Self-study notes: a minibinder against a bacterial GNAT N-acetyltransferase

The surface to be covered is a patch where a helix, nearby loops and a strand meet. It mixes greasy and aromatic side chains with a histidine, a few acids and exposed backbone. The target is a GNAT family N-acetyltransferase from bacteria, an enzyme of the kind that moves an acetyl group from acetyl-CoA to an amine. The binder is a 65-residue minibinder. Nobody has measured binding here: every structure and every outcome below comes from a prediction model.

Target sequence: MNSAAQDPYSTASTQTASSADPKIRPAELDDLKAIIAIYDYAIAHTTATFDTEPRSEESQRTWFNQHGEAYPLLVAQTEDQIVGWAALSPWSDRCSYKTTAEVSIYIEKGHQGRGTGTRLMEALLKAGRQAGLHSAVARIVEGNPASIHLHEKAGFRKGGVMQEAGYKFGCYLDVIIMEKLLDGSRK
Starting binder sequence: QSWLKLFETPQERELAKAAMKLIRAIQENRGDPELRARLLEELQKVVDALKSPGFEAIYERLRAQ

Modelled complex:
């Protein structure tokens, strides 16, 4: 933080040469429209989410407000553009699940394949550990090898397959469950 | 069908509707290889025009069956 104000060469260099190196930071309310635009593309054009309807503005704000230091929501920003986001969201409103969170990661169309997802995942899991989260779970629809690879690189393991649990684009689709203990087993 | 509103143009919405109908028809006609092949050809054209990764993945899955 303080180093940017005390290192003008680094700041100047970043402005001229490194638009390919997004900054990873906590999301702010002003980011919400960009976050939702990325998500709406995934709703319409991908199987990365089983949501099939855009969310109301009220639902969007409720979802945003569930995140903070306890449940991280991060964005990746190049210049003035949000190019990705990642979240650890409450797995359930039941109290026994409060240290279990679901991972979501979405990268802007046209920015995929540049390492942004890996950097978001690494930052997200670190923030989750610092927040006291213990277990991270991902639900990944079949036919998404990039997402599987991203999670495997981050140390997730396949925990199972929910056969034909989703229906999208006219097809029943399997959901792969991947899991990671953020801070090791406590048994 | 409000997810169609997320497509940018009316043309994309019509392509998405056509893709959905073709996908269902292909699955409903598993026992008719000649009809299935024709439906897959039509689906390919629609998916290529739509350029939607989700529909592309579904097309490839159905084609491989």
């Amino acid at each position: 933080m303080n180093s940017a104000a005390q290192d003008p060469y680094s700041t100047a260099s970043t402005q001229t040469a490194s638009s390919a190196d997004p900054k990873i930071r906590p999301a702010e309310l002003d980011d919400l429209k960009a976050i939702i635009a990325i998500y709406d593309y995934a709703i319409a054009h991908t199987t990365a989410t089983f949501d099939t309807e855009p969310r109301s503005e009220e639902s969007q704000r409720t979802w945003f407000n569930q995140h903070g230091e306890a449940y991280p929501l991060l964005v990746a920003q190049t210049e003035d553009q949000i190019v990705g986001w990642a979240a650890l969201s409450p797995w359930s409103d039941r109290c026994s699940y409060k240290t279990t969170a679901e991972v979501s990661i979405y990268i802007e169309k046209g920015h995929q394949g540049r390492g942004t997802g890996t950097r978001l995942m690494e930052a997200l899991l670190k923030a989750g550990r610092q927040a006291g989260l213990h277990s991270a779970v991902a639900r990944i629809v079949e036919g998404n090898p990039a997402s599987i690879h991203l999670h495997e690189k981050a140390g997730f393991r396949k925990g199972g397959v929910m056969q034909e649990a989703g229906y999208k684009f006219g097809c029943y689709l399997d959901v792969i469950i991947m899991e990671k203990l953020l801070d090791g087993s406590r048994k | 069908q409000s997810w169609l509103k997320l497509f940018e143009t009316p043309q994309e919405r019509e392509l998405a509707k056509a893709a959905m109908k073709l996908i269902r028809a292909i699955q409903e006609n598993r026992g008719d290889p000649e009809l299935r092949a024709r439906l897959l050809e039509e689906l390919q054209k629609v998916v290529d025009a739509l350029k939607s990764p989700g529909f592309e993945a579904i097309y490839e899955r159905l084609r491989a069956q």

The starting binder is the first template. Each mutant is compared with the current template and takes its place only if it is predicted to bind better. Try to answer each problem before reading its solution.

Problem: F7Y and S52A are made together, both in binder loops. What do they do?
Solution: Predicted binding is stronger, and the mutant becomes the template. Y7 still lies against the target's A44 and H45, and its side chain adds an H-bond to the backbone of A44. A52 gives up two H-bonds to H45 but stays against it. Binder W3 also gains contact with I43 and A44. The tyrosine's added polar group may help, but the two replacements are not separated.

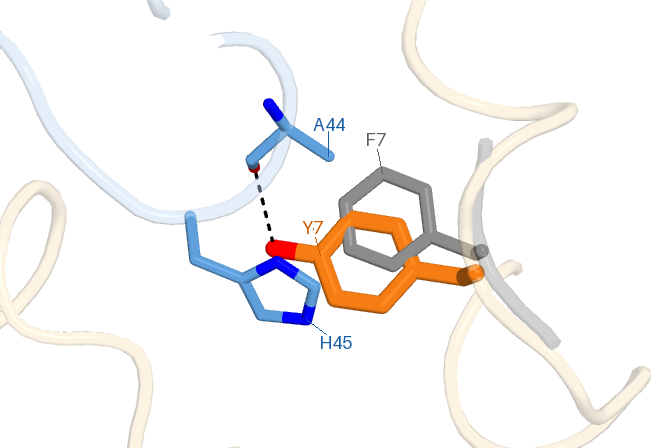
F7Y beside target residues A44 and H45, with the old side chain gray, the new one orange and the target blue. These views use one predicted model apiece and draw its polar contacts as dashes; only those that persist from model to model count as bonds in the text.

Problem: R61Q changes a residue on binder helix 4. Does glutamine serve as well as arginine?
Solution: Predicted binding is much weaker, so the template stands. R61 forms a salt bridge with the target's E142 and an H-bond to the backbone of Y172. For Q61 the model finds no reliable placement. A likely reason is that neutral glutamine cannot pair with the acid's charge.

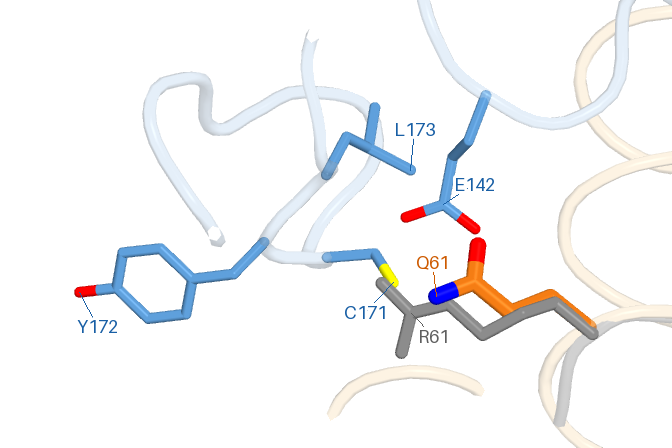
R61Q, laid onto the earlier design's pose, near target residues E142, C171, Y172 and L173.

Problem: P53M and G54T fall side by side at the start of helix 4. How does this mutant fare?
Solution: It is computed to be strongly unfavorable and is dropped. In the template, P53 sits against the target's H45, and G54 shares a backbone-to-backbone H-bond with the same residue. The mutant gives no dependable pose. Added bulk at G54 may disturb that close approach, though the pair leaves the blame undivided.

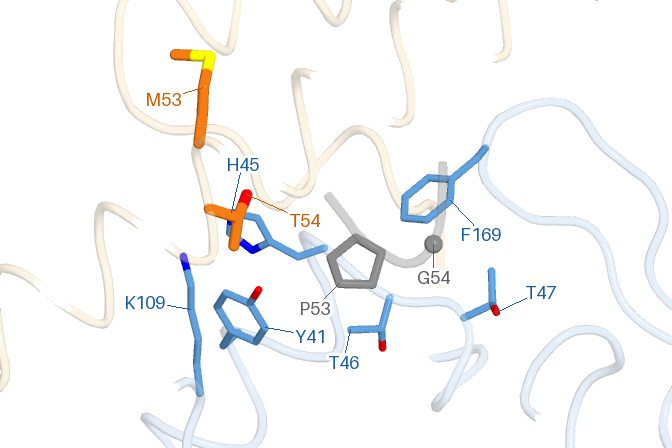
G54T and P53M, laid onto the earlier design's pose, near target residues Y41, H45, T46, T47, K109 and F169.

Problem: M20V shortens a greasy side chain on helix 2. Is the smaller residue enough?
Solution: Yes: predicted binding is stronger, and V20 joins the template. Both methionine and valine rest against the target's F169, while W3 loses its contact with I43. The listed contacts do not explain the gain; perhaps a compact greasy side chain simply suits this spot.

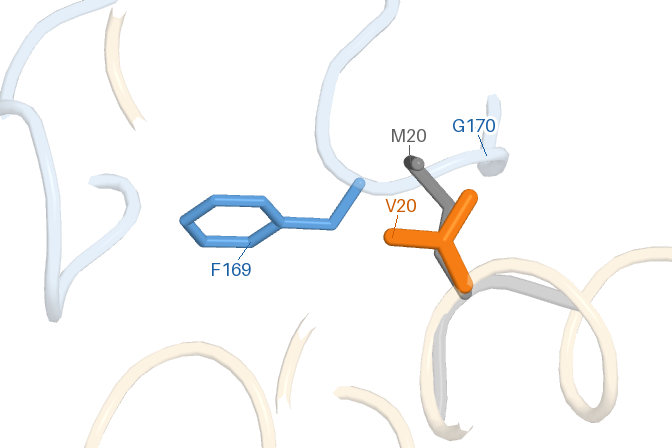
M20V near target residues F169 and G170.

Problem: Q27R puts a longer, charged side chain on helix 2. What changes?
Solution: Predicted binding is essentially unchanged, so the template keeps Q27. Either side chain H-bonds to the backbone of the target's G170. R27 also reaches C171 and Y172, and binder I23 now touches C171. These extra contacts bring no predicted benefit, and the contacts do not say why.

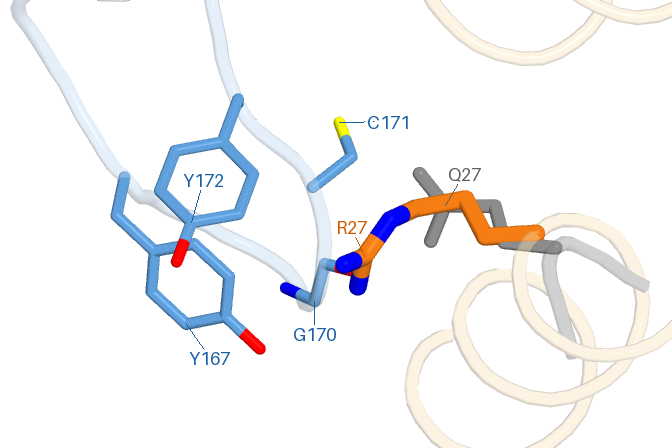
Q27R near target residues Y167, G170, C171 and Y172.

Problem: L6I on helix 1 is combined with F55M on helix 4. Can one greasy residue stand in for another?
Solution: Not here: the mutant is computed to be unfavorable, and the template is kept. I6 touches the same target residues as L6 (D40, I43, A44 and P54), and M55 still covers F169 as F55 does. The contact list therefore does not account for the loss, and neither replacement can be singled out.

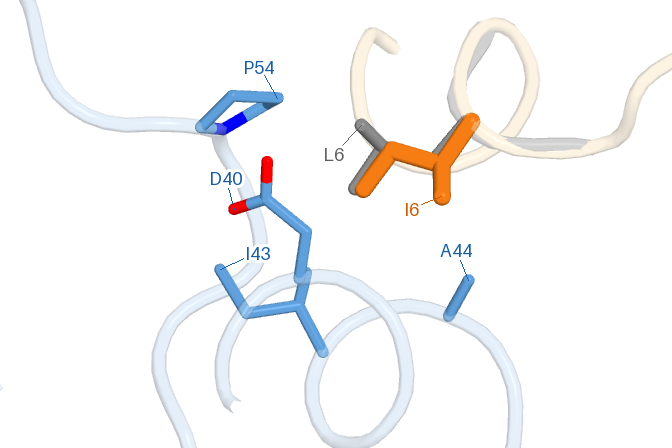
L6I near target residues D40, I43, A44 and P54.

Problem: R61E reverses the charge at position 61. What follows?
Solution: Predicted binding is far weaker, and the mutant is set aside. R61 lies along the target's E142 and forms a salt bridge with it. The model offers no trustworthy position for E61. Two acids facing each other would be expected to repel.

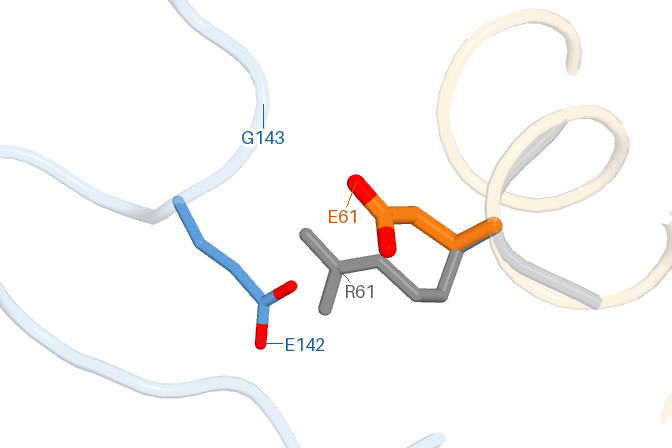
R61E, laid onto the earlier design's pose, near target residues E142 and G143.

Problem: L6G removes the side chain at position 6 on helix 1. How much does that matter?
Solution: Predicted binding is weaker, so L6 remains in the template. The leucine covers the target's D40, I43, A44 and P54; G6 makes only slight contact with A44 and H45. W3 picks up I43, which does not make up the difference. The loss of greasy surface is the probable cause.

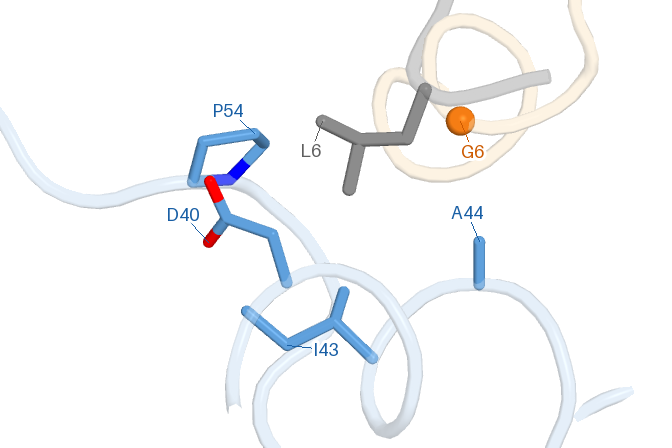
L6G near target residues D40, I43, A44 and P54.

Problem: W3G on helix 1 and V20G on helix 2 strip two side chains at once. What is the result?
Solution: The mutant is computed to be highly unfavorable and goes no further. W3 lies against the target's A44, T52 and F169 and shares a backbone-to-backbone H-bond with T52, while V20 covers F169. With both side chains gone, no stable arrangement is predicted. Lost greasy cover probably contributes, but the share of each replacement is unknown.

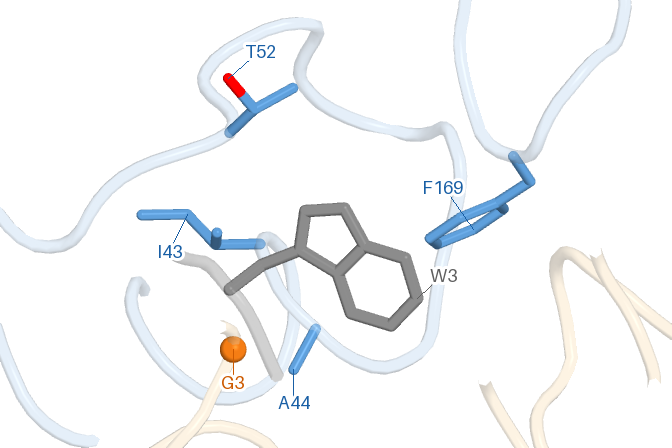
W3G, laid onto the earlier design's pose, near target residues I43, A44, T52 and F169.

Problem: S2D on helix 1 comes with G54S on helix 4. Do these small polar changes pass?
Solution: They do not; predicted binding is much weaker and the template is unchanged. S2 touches the target's E53, and G54 has its backbone H-bond with H45. Neither new residue is placed with confidence. An acid at position 2 would face another acid, and serine adds bulk at 54, so either could be at fault.

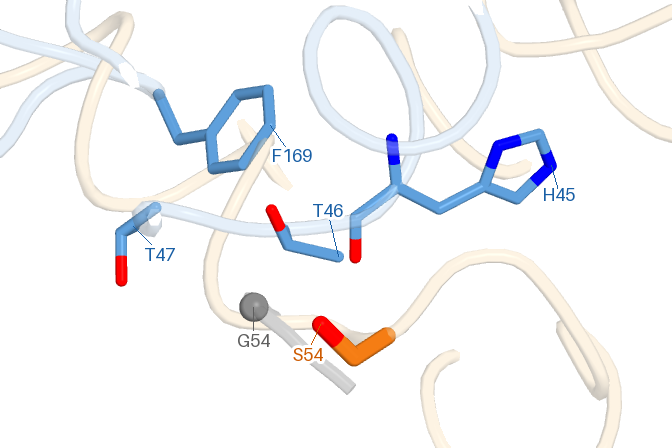
G54S, laid onto the earlier design's pose, near target residues H45, T46, T47 and F169.

Problem: A57E lengthens a small side chain on helix 4. Does the extra reach help?
Solution: Predicted binding is weaker, and A57 stays. The alanine only grazes the target's G143, whereas E57 forms an H-bond to T47. At the same time, R61 loses its close packing against E142. The new H-bond apparently does not repay that disturbance.

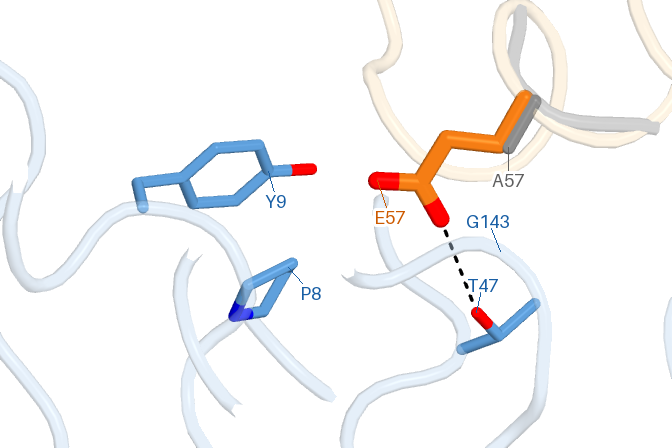
A57E near target residues P8, Y9, T47 and G143.

Problem: E8R, in a loop, is paired with G54K on helix 4. What does the model make of two new positive charges?
Solution: It computes them to be strongly unfavorable, and the template holds. E8 has no lasting contact with the target, while G54 keeps its backbone H-bond with H45. Neither R8 nor K54 gets a credible placement. Lysine's size may not fit at 54, but the pairing leaves this unproven.

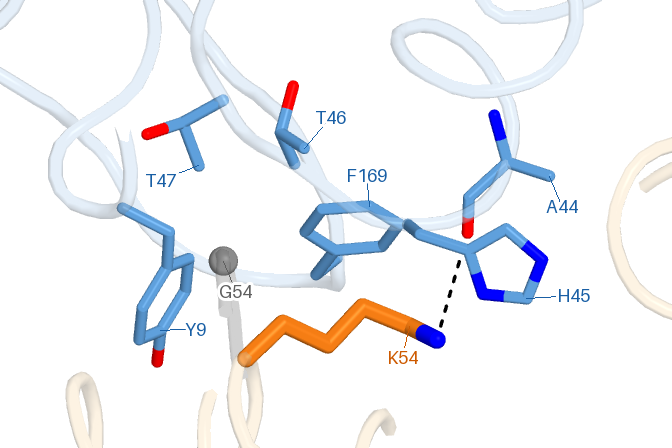
G54K near target residues Y9, A44, H45, T46, T47 and F169.

Problem: E8F places an aromatic ring at that same loop position, on its own. Is a new contact there useful?
Solution: Predicted binding is much weaker, so E8 is retained. F8 does reach the target's A44 and H45. Y7 adds contact with D40 and a backbone H-bond to H45, and W3 touches E53. Yet W3 loses its backbone H-bond with T52, and L6 leaves D40 and I43. The bulky ring probably displaces better-placed neighbors.

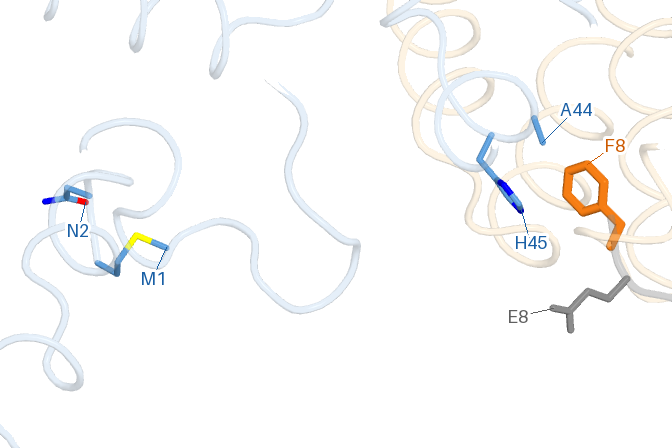
E8F near target residues M1, N2, A44 and H45.

Problem: P53Q tests position 53 alone. Can a polar side chain replace the proline?
Solution: It is computed to be very unfavorable, and P53 is kept. The proline rests against the target's H45; the model cannot settle where Q53 goes. Glutamine is more flexible and more polar, which may suit this contact poorly.

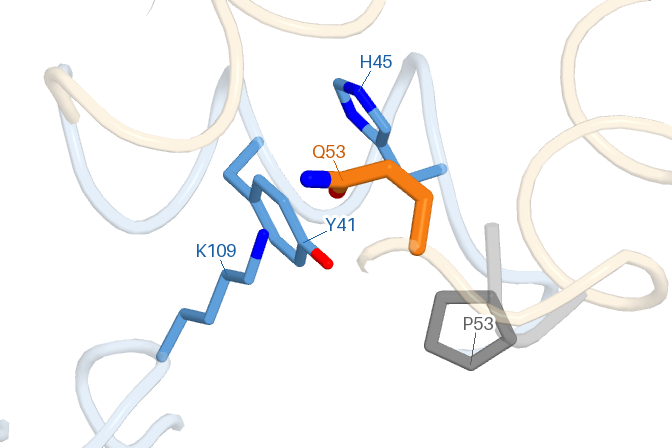
P53Q, laid onto the earlier design's pose, near target residues Y41, H45 and K109.

Problem: L6W on helix 1 and F55Y on helix 4 keep both sites aromatic or greasy. Does that suffice?
Solution: No, predicted binding is far weaker and the template survives. L6 covers D40, I43, A44 and P54 of the target, and F55 covers F169. The mutant has no convincing pose. Tryptophan may be too large for the leucine's place, but F55Y could also be responsible.

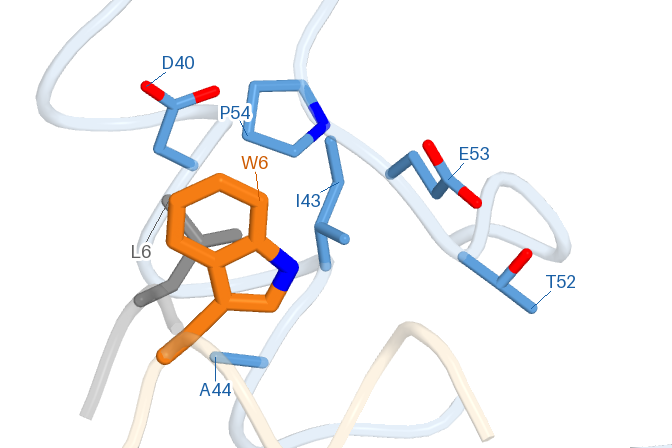
L6W near target residues D40, I43, A44, T52, E53 and P54.

Problem: F55E is tried by itself. What happens when the ring gives way to an acid?
Solution: Predicted binding is much weaker, so F55 remains. The phenylalanine lies against the target's F169, and E55 has no position the model trusts. A charged side chain is a poor partner for an aromatic ring that had greasy cover, which probably explains the drop.

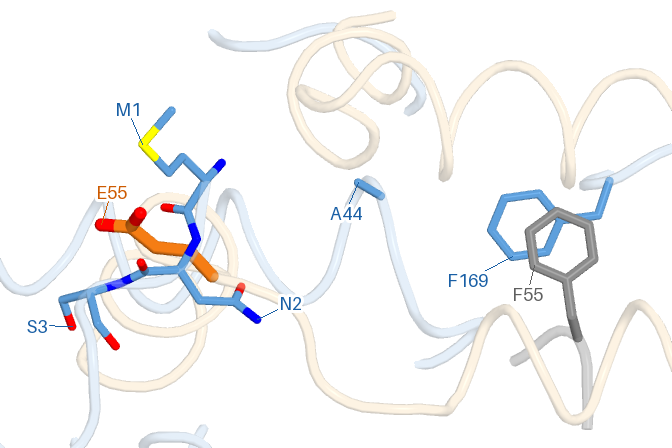
F55E, laid onto the earlier design's pose, near target residues M1, N2, S3, A44 and F169.

Problem: V20R puts a long, positively charged side chain on helix 2. Is it accepted?
Solution: The replacement is computed to be strongly unfavorable, and V20 stays. Valine rests against the target's F169, while R20 is left without a reliable pose. Size and charge together likely clash with a site that has so far held compact, greasy residues.

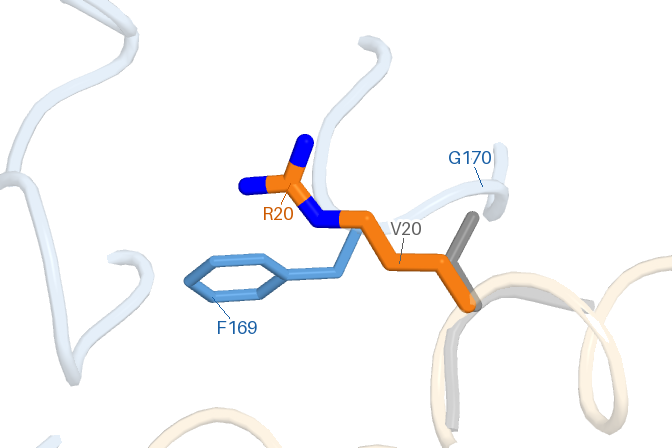
V20R near target residues F169 and G170.

Problem: R61K keeps the positive charge on helix 4 but changes the side chain that carries it. Which way does it go?
Solution: Predicted binding is stronger, and K61 enters the template. Both residues lie against the target's E142 and form a salt bridge with it; K61 also touches C171 and L173. Keeping the charge while gaining contact with the strand is a plausible reason.

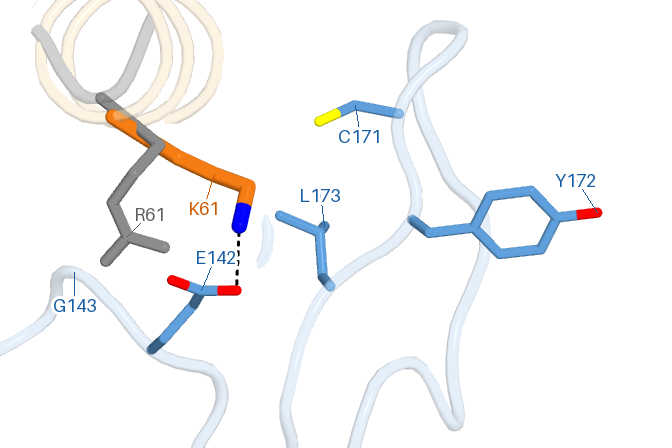
R61K near target residues E142, G143, C171, Y172 and L173.

The last template is the best design overall. It carries F7Y, S52A, M20V and R61K, and its predicted binding is far stronger than that of the starting binder.

Final binder sequence: QSWLKLYETPQERELAKAAVKLIRAIQENRGDPELRARLLEELQKVVDALKAPGFEAIYEKLRAQ

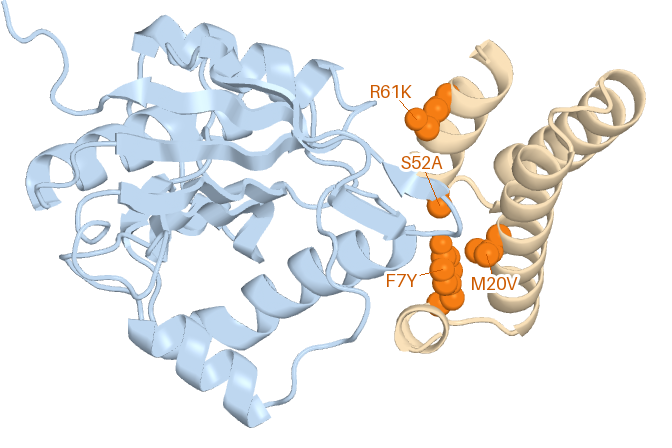
The whole final complex, with the target pale blue, the binder pale orange and the side chains that differ from the start shown as orange spheres.

What does this target want from a binder? The predictions favor a positive charge at position 61, facing E142: lysine does best, arginine works, and neutral or acidic replacements fail. Around F169 they favor greasy cover. Valine at 20 is preferred to methionine, and arginine there is rejected; at 55, phenylalanine is the safe choice and an acid is not. Leucine at 6 suits the patch formed by D40, I43, A44 and P54. Glycine is too small there, while isoleucine and tryptophan were tried only alongside changes at 55. W3 appears valuable, though it was removed only together with V20.

Near H45, the predictions favor keeping P53 and G54. Glutamine at 53 fails alone; every replacement at 54 fails, but always in company, so glycine's importance is likely rather than shown. Tyrosine at 7 and alanine at 52 are favored as a pair. Position 27 tolerates glutamine or arginine. Avoid filling position 8 with a bulky ring or lengthening A57 into an acid: a new contact is no gain if it disturbs the ones already in place.